# Reading a minibinder interface on a streptococcal RNA ligase family protein

The starting design is a 65-residue minibinder that lays its first strand alongside a target strand, with three of its helices resting on the surrounding surface. The target is a 2'-5' RNA ligase family protein from Streptococcus.

Target sequence: MYAIIATLDETTNQKIRNLWQELKDMSLSDYAYQVRDREPHITLADFETIAVEEVLESLGDKLNLTLPLELSFQAIGSFLGSSIVFLGPTKTPGLAKLHKHIHDLLGQLVAVDSQYVPEVWIPYLTLANRIDEDKLTQVYAHCLNNLEMTRGQITAIKVIATDEQGQVKEICQFTS

Starting design: MLRFADEALGEAFRIMRGFSPEQQRIVYRLADENDYDEVARRLVEAYRESGGDADAAIRELRRAF

The predicted pose of the binder on its target:
Amino acid sequence: MYAIIATLDETTNQKIRNLWQELKDMSLSDYAYQVRDREPHITLADFETIAVEEVLESLGDKLNLTLPLELSFQAIGSFLGSSIVFLGPTKTPGLAKLHKHIHDLLGQLVAVDSQYVPEVWIPYLTLANRIDEDKLTQVYAHCLNNLEMTRGQITAIKVIATDEQGQVKEICQFTS
Amino acid sequence: MLRFADEALGEAFRIMRGFSPEQQRIVYRLADENDYDEVARRLVEAYRESGGDADAAIRELRRAF
């Protein structure tokens, strides 16, 4: 599976990495350490292997970025029927425009039943995922009580490949 | 604007633009199932050694991976 992700300024990254370390140290979640070199990010789109060449060509020819893009993170959340705790950025007009631009370029090349298409997309940054049932509430409470409102910036757009274990391989990046 | 993660990925991508869709699927499938960097490096090497023969390069990838 392939994804297009937004990555953040290093100050924001360090705040997220500190929280990830706290969750592991407290034995609440080791999500961040289940793969090598996990990077804080917001997923913008996904697509399957068959679309890779066409997607890379379209982005290389047509992607038009205005970065850095300002973000404000003001909410903790979880998705219905899941075991995730996430940090929610405000969907500003700028963020929505970036997301729409990418989806206009991808068109029909997106993954089947993608949760990243504009009609259903909720932007989020994963704080922990696949949390044990008995720890979900504790993870949520810890994140809510130990993150303040955070401002950050999207500084790059990347194409990544993910394997069945969730290990990420960076393919390319785009900056303005 | 576009920057590949390393030179081998960039060169492999440029080479693969000339491949048929079927040839591309084979290479990306091998990359997904193996070390992405090693598949890209081996593709570039095999393509050059064969004098630009996509089928020969893919045969080498299937042998190696």

All structures and binding effects here come from computation, not experiment. Each variant is built on the template, meaning the best design so far. Residues belong to the binder unless marked as the target's.

## The first helix and the neighbouring strand

Problem: F13, in helix 1, rests against target E53 and L56. Give me a call on F13N: keep, cut, or indifferent?

Solution: Cut; predicted binding worsens sharply, and no reliable bound arrangement emerges. Small, polar asparagine probably cannot replace the ring's hydrophobic cover over target L56.

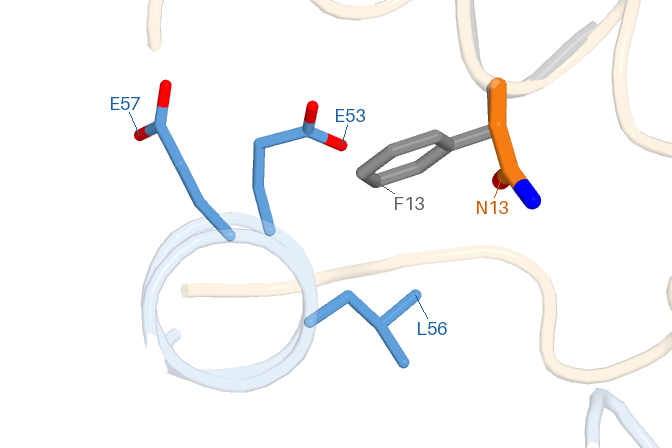
F13N overlaid on the template's pose near target E53, L56 and E57, with the old side chain gray, the new one orange and target residues blue. These views use one predicted model apiece and draw its polar contacts as dashes; only those that persist from model to model count as bonds in the text.

Problem: L2, on the strand, nestles against target C172 and F174, while R17 in helix 1 forms a salt bridge with target E57. Does L2S + R17V improve binding?

Solution: No, predicted binding is far worse, and the binder's placement is uncertain. Losing the hydrophobic contact, the charge pair or both could be responsible.

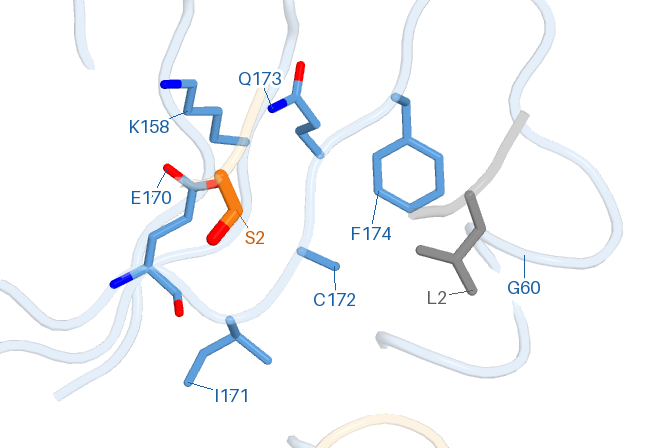
L2S overlaid on the template's pose near target C172 and F174.

Problem: M1 only brushes target Q173, F174 and T175, and R17 pairs with target E57. Is M1L + R17N an improvement over the template?

Solution: No, it is a large predicted step backward, with no dependable complex. Removing R17 is again a suspect, though it is not tested alone.

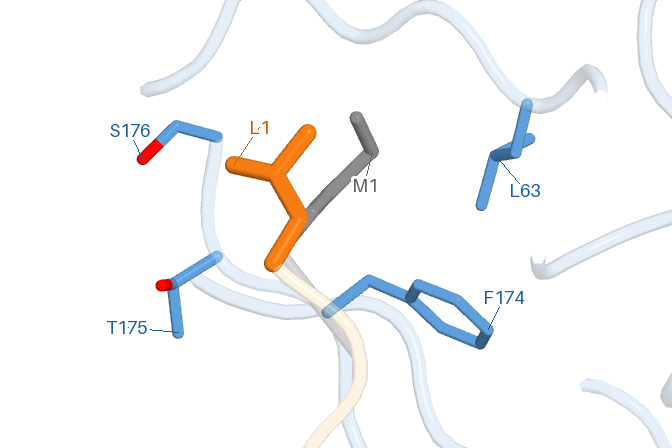
M1L beside target L63, F174, T175 and S176.

## The strand pairing and the middle helices

Problem: Loop residue D6 grazes target K169, and D32 in helix 2 hydrogen-bonds to target Y2 and T49. Should D6L + D32E go into the affinity-maturation round?

Solution: No; it seems to undermine modelled binding severely, leaving the docking unresolved. Glutamate's extra carbon may misplace the hydrogen-bonding group, or leucine may suit the loop poorly.

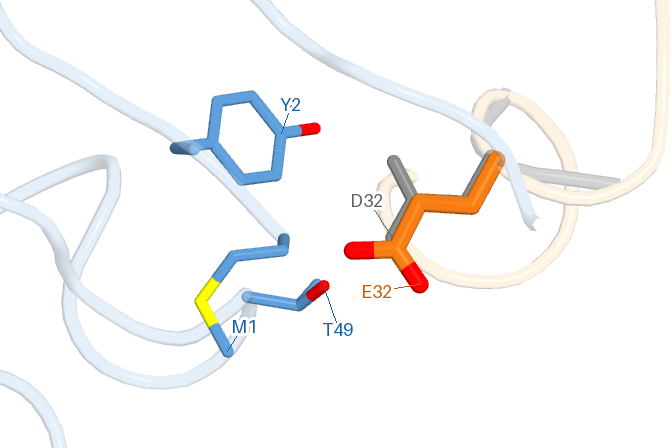
D32E overlaid on the template's pose near target M1, Y2 and T49.

Problem: R3 pairs with target Q173 through a backbone hydrogen bond. What is your call on R3Y: keep, cut, or indifferent?

Solution: Cut; predicted binding worsens, and the binder finds no clear seat. Tyrosine can make the same backbone bond, so the contacts leave this unexplained.

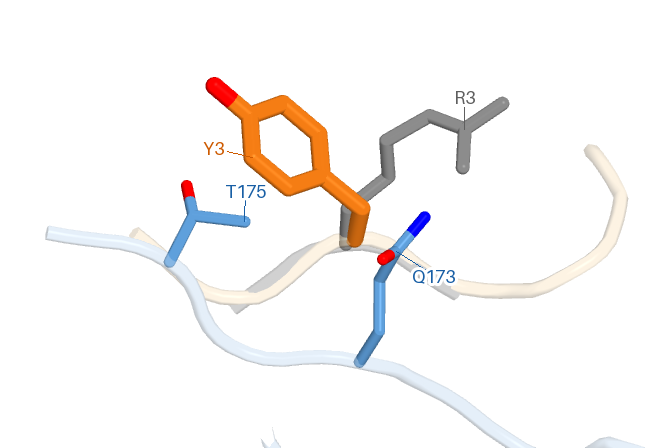
R3Y beside target Q173 and T175.

Problem: A5, just past the strand, touches target E170 and bonds backbone to backbone with target I171. Y36 in helix 3 hydrogen-bonds to target Y2 and lies against target A161, K169 and I171. Does A5P + Y36W improve binding?

Solution: No, computed binding is worse, with no trustworthy pose. Proline lacks an amide hydrogen and restricts the backbone, so it may disrupt the pairing.

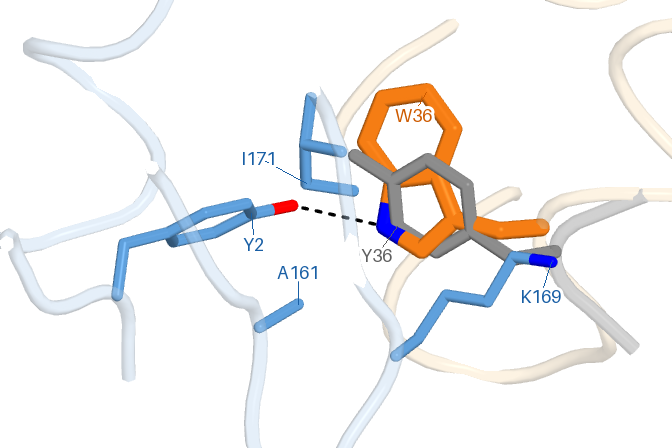
Y36W among target Y2, A161, K169 and I171.

Problem: E33 in helix 2 has no lasting target contact, while Y36 sits among target Y2, A161, K169 and I171. Is E33R + Y36W an improvement over the template?

Solution: Yes, a predicted improvement, and this becomes the template. R33 reaches target E164, and W36 keeps the hydrogen bond to target Y2 while leaning on target K169 and I171. L9 and F13 also meet target I171, and D6 bridges to target K169, although some contacts go, including R17's salt bridge. A positive charge near target E164 and a broader ring could each help. The result also points to proline as the previous variant's problem.

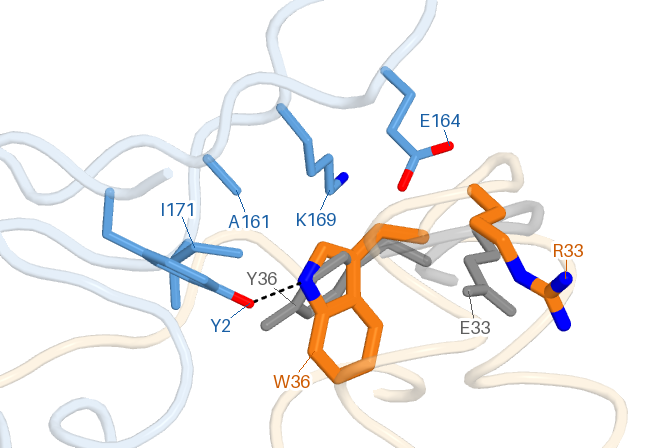
Y36W and E33R with target Y2, A161, E164, K169 and I171.

Problem: In helix 2, R25 lies against target I50, and A31 skims target D163. Should R25Q + A31L go forward to affinity maturation?

Solution: No; predicted binding falls steeply, and no convincing complex forms. Glutamine may cover target I50 less well than arginine's long chain, or leucine may crowd the interface.

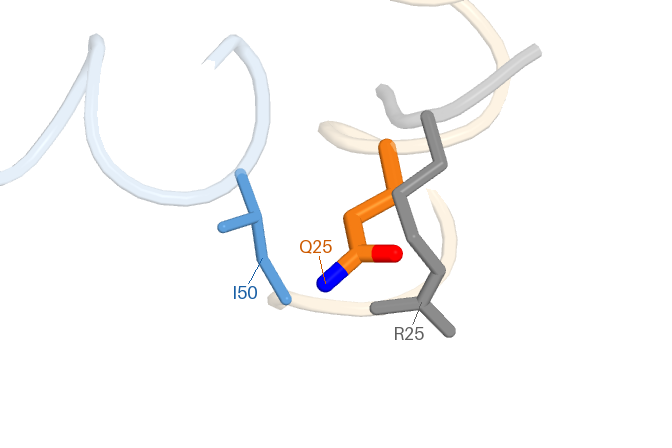
R25Q beside target I50.

Problem: D6 now forms a salt bridge with target K169, while I26 in helix 2 has no regular target partner. Keep, cut, or indifferent on D6S + I26V?

Solution: Keep; predicted binding improves, and both substitutions join the template. Neither new residue holds a target contact. F4 settles onto target L56 and C172, Q24 leaves target E53, and D32 shifts from target T49 toward the like-charged target E164. The binder may be reseating, but neither substitution can take sole credit.

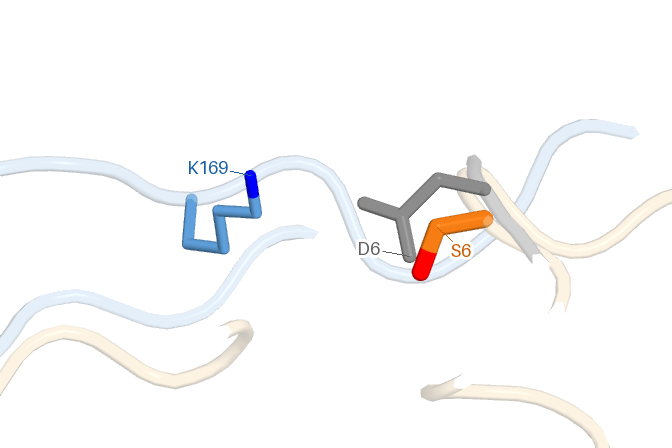
D6S beside target K169.

## The strand's side chains and the surrounding charges

Problem: L2 touches target C172 and F174, and R33 forms a salt bridge with target E164. Does L2S + R33N improve binding?

Solution: No, it makes predicted binding much worse. S2 retains only target F174, N33 lets go of the target, and M1 loses its backbone bond to target T175. A looser strand and a missing charge pair plausibly both contribute.

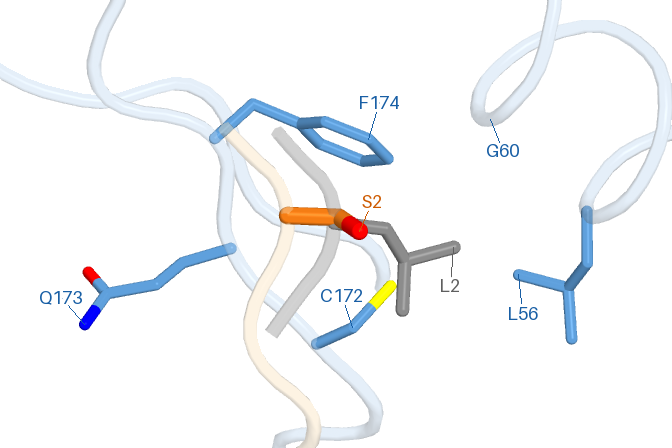
L2S near target L56, C172 and F174.

Problem: R3 bonds to the backbone of target Q173, and D37 in helix 3 forms a salt bridge with target K169. Is R3G + D37E better than the template?

Solution: No, it is a computed step backward. G3 keeps the backbone bond, but E37 hardly meets target K169, and a new bond from R17 to target E53 does not compensate. The longer acid may fit poorly, and flexible glycine may destabilize the strand.

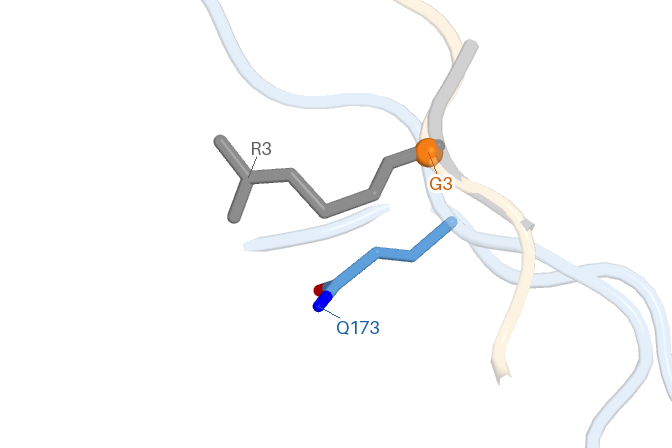
R3G beside target Q173.

Problem: E60, in helix 4, makes no consistent contact with the target. Should E60R go into the affinity-maturation round?

Solution: Yes; it seems to boost predicted binding and enters the template. R60 also stays clear of the target, but R17 now leans on target E53 and D32 hydrogen-bonds to the backbone of target E164. No direct contact explains the gain; the charge reversal may suit this acid-rich site from a distance.

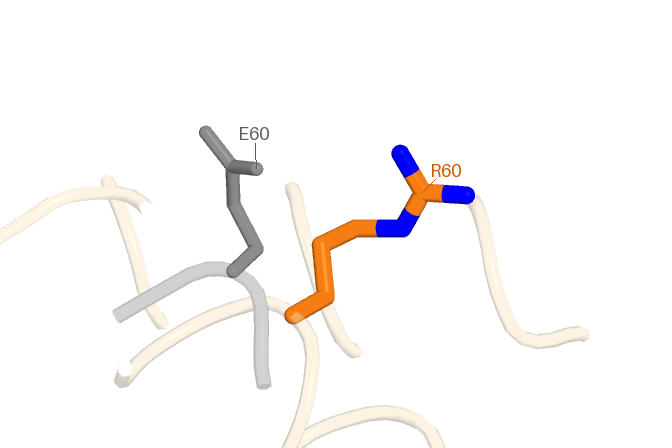
E60R, with no target residue near enough to draw.

Problem: R3 both bonds to and rests on target Q173, while L9 in helix 1 touches target I171. Your call on R3H + L9R: keep, cut, or indifferent?

Solution: Cut; modelled binding worsens greatly, without a credible pose. Arginine at position 9 probably pushes a charge into hydrophobic packing, and histidine may add to the loss.

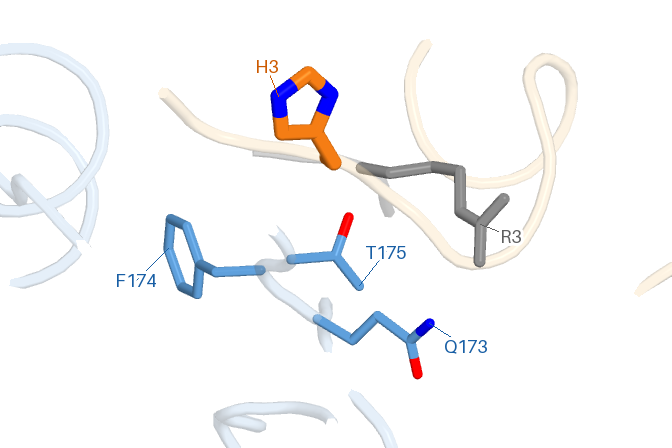
R3H beside target Q173, F174 and T175.

Problem: L2 sits on target C172 and F174, and R60 lies away from the interface. Does L2F + R60Q improve binding?

Solution: No, predicted binding is worse. F2 keeps both partners and W36 gains target K169, but F4 leaves target L56, and the R17 and D32 contacts that arrived with R60 disappear. Added bulk or lost charge could be the cause.

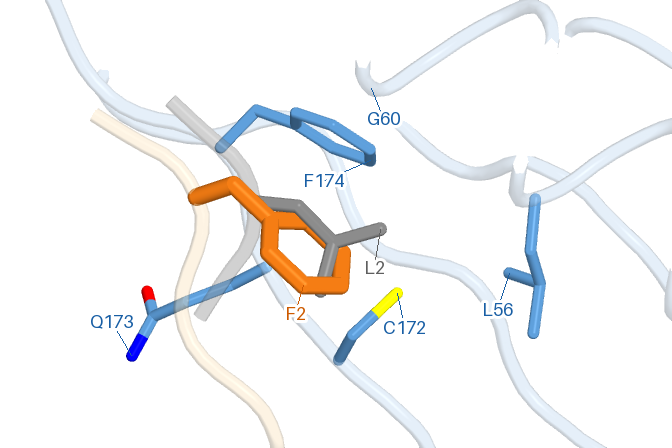
L2F near target L56, G60, C172 and F174.

Problem: L2 again starts against target C172 and F174, while E45 in helix 3 has no stable target contact. Is L2F + E45R an improvement over the template?

Solution: No, it is a predicted step backward. F2 keeps its partners and R45 finds none, while the same R17 and D32 contacts vanish even with R60 present. This suggests that the bulkier ring shifts the binder, though L2F is never tested alone.

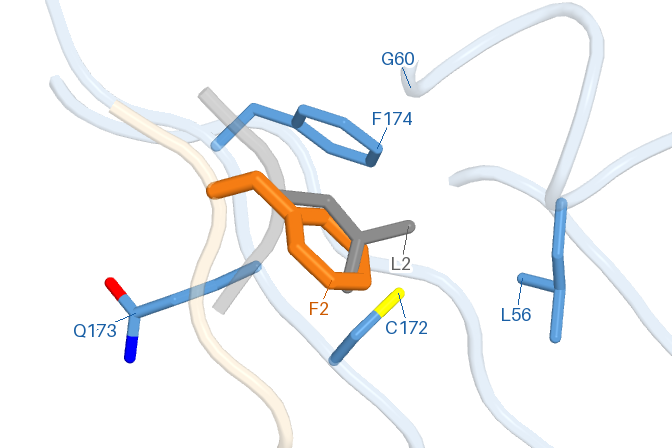
L2F with target L56, C172, Q173 and F174.

## What the target wants

The best design is the E60R variant, which carries D6S + I26V + E33R + Y36W + E60R relative to the start. It is predicted to bind far better, with a confidently modelled interface.

Final design: MLRFASEALGEAFRIMRGFSPEQQRVVYRLADRNDWDEVARRLVEAYRESGGDADAAIRRLRRAF

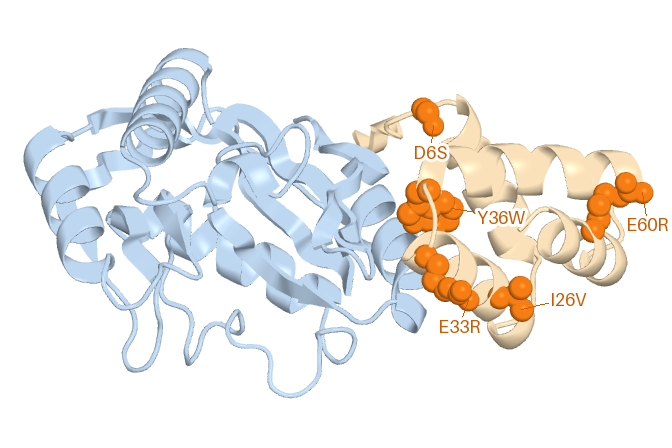
The final complex, with the target pale blue, the binder pale orange and side chains that differ from the start as orange spheres.

The predictions favor backbone pairing of M1, R3 and A5 with target T175, Q173 and I171, with arginine preferred at position 3 and leucine at position 2 against target C172 and F174. Hydrophobic F4, L9, F13 and W36 gather around target I171, with F4 and F13 also covering target L56 and W36 hydrogen-bonding to target Y2. Aromatic Y28 covers target T49 and V52.

Around this core, they favor arginines at 17 and 33 facing target E53 and E164, short acids at 32 and 37 for the backbone of target E164 and the charge of target K169, and arginine at the distant position 60.

They most directly disfavor asparagine at 13 and tyrosine at 3. Paired substitutions also caution against serine or phenylalanine at 2, proline at 5, a charge at 9, and longer acids at 32 or 37.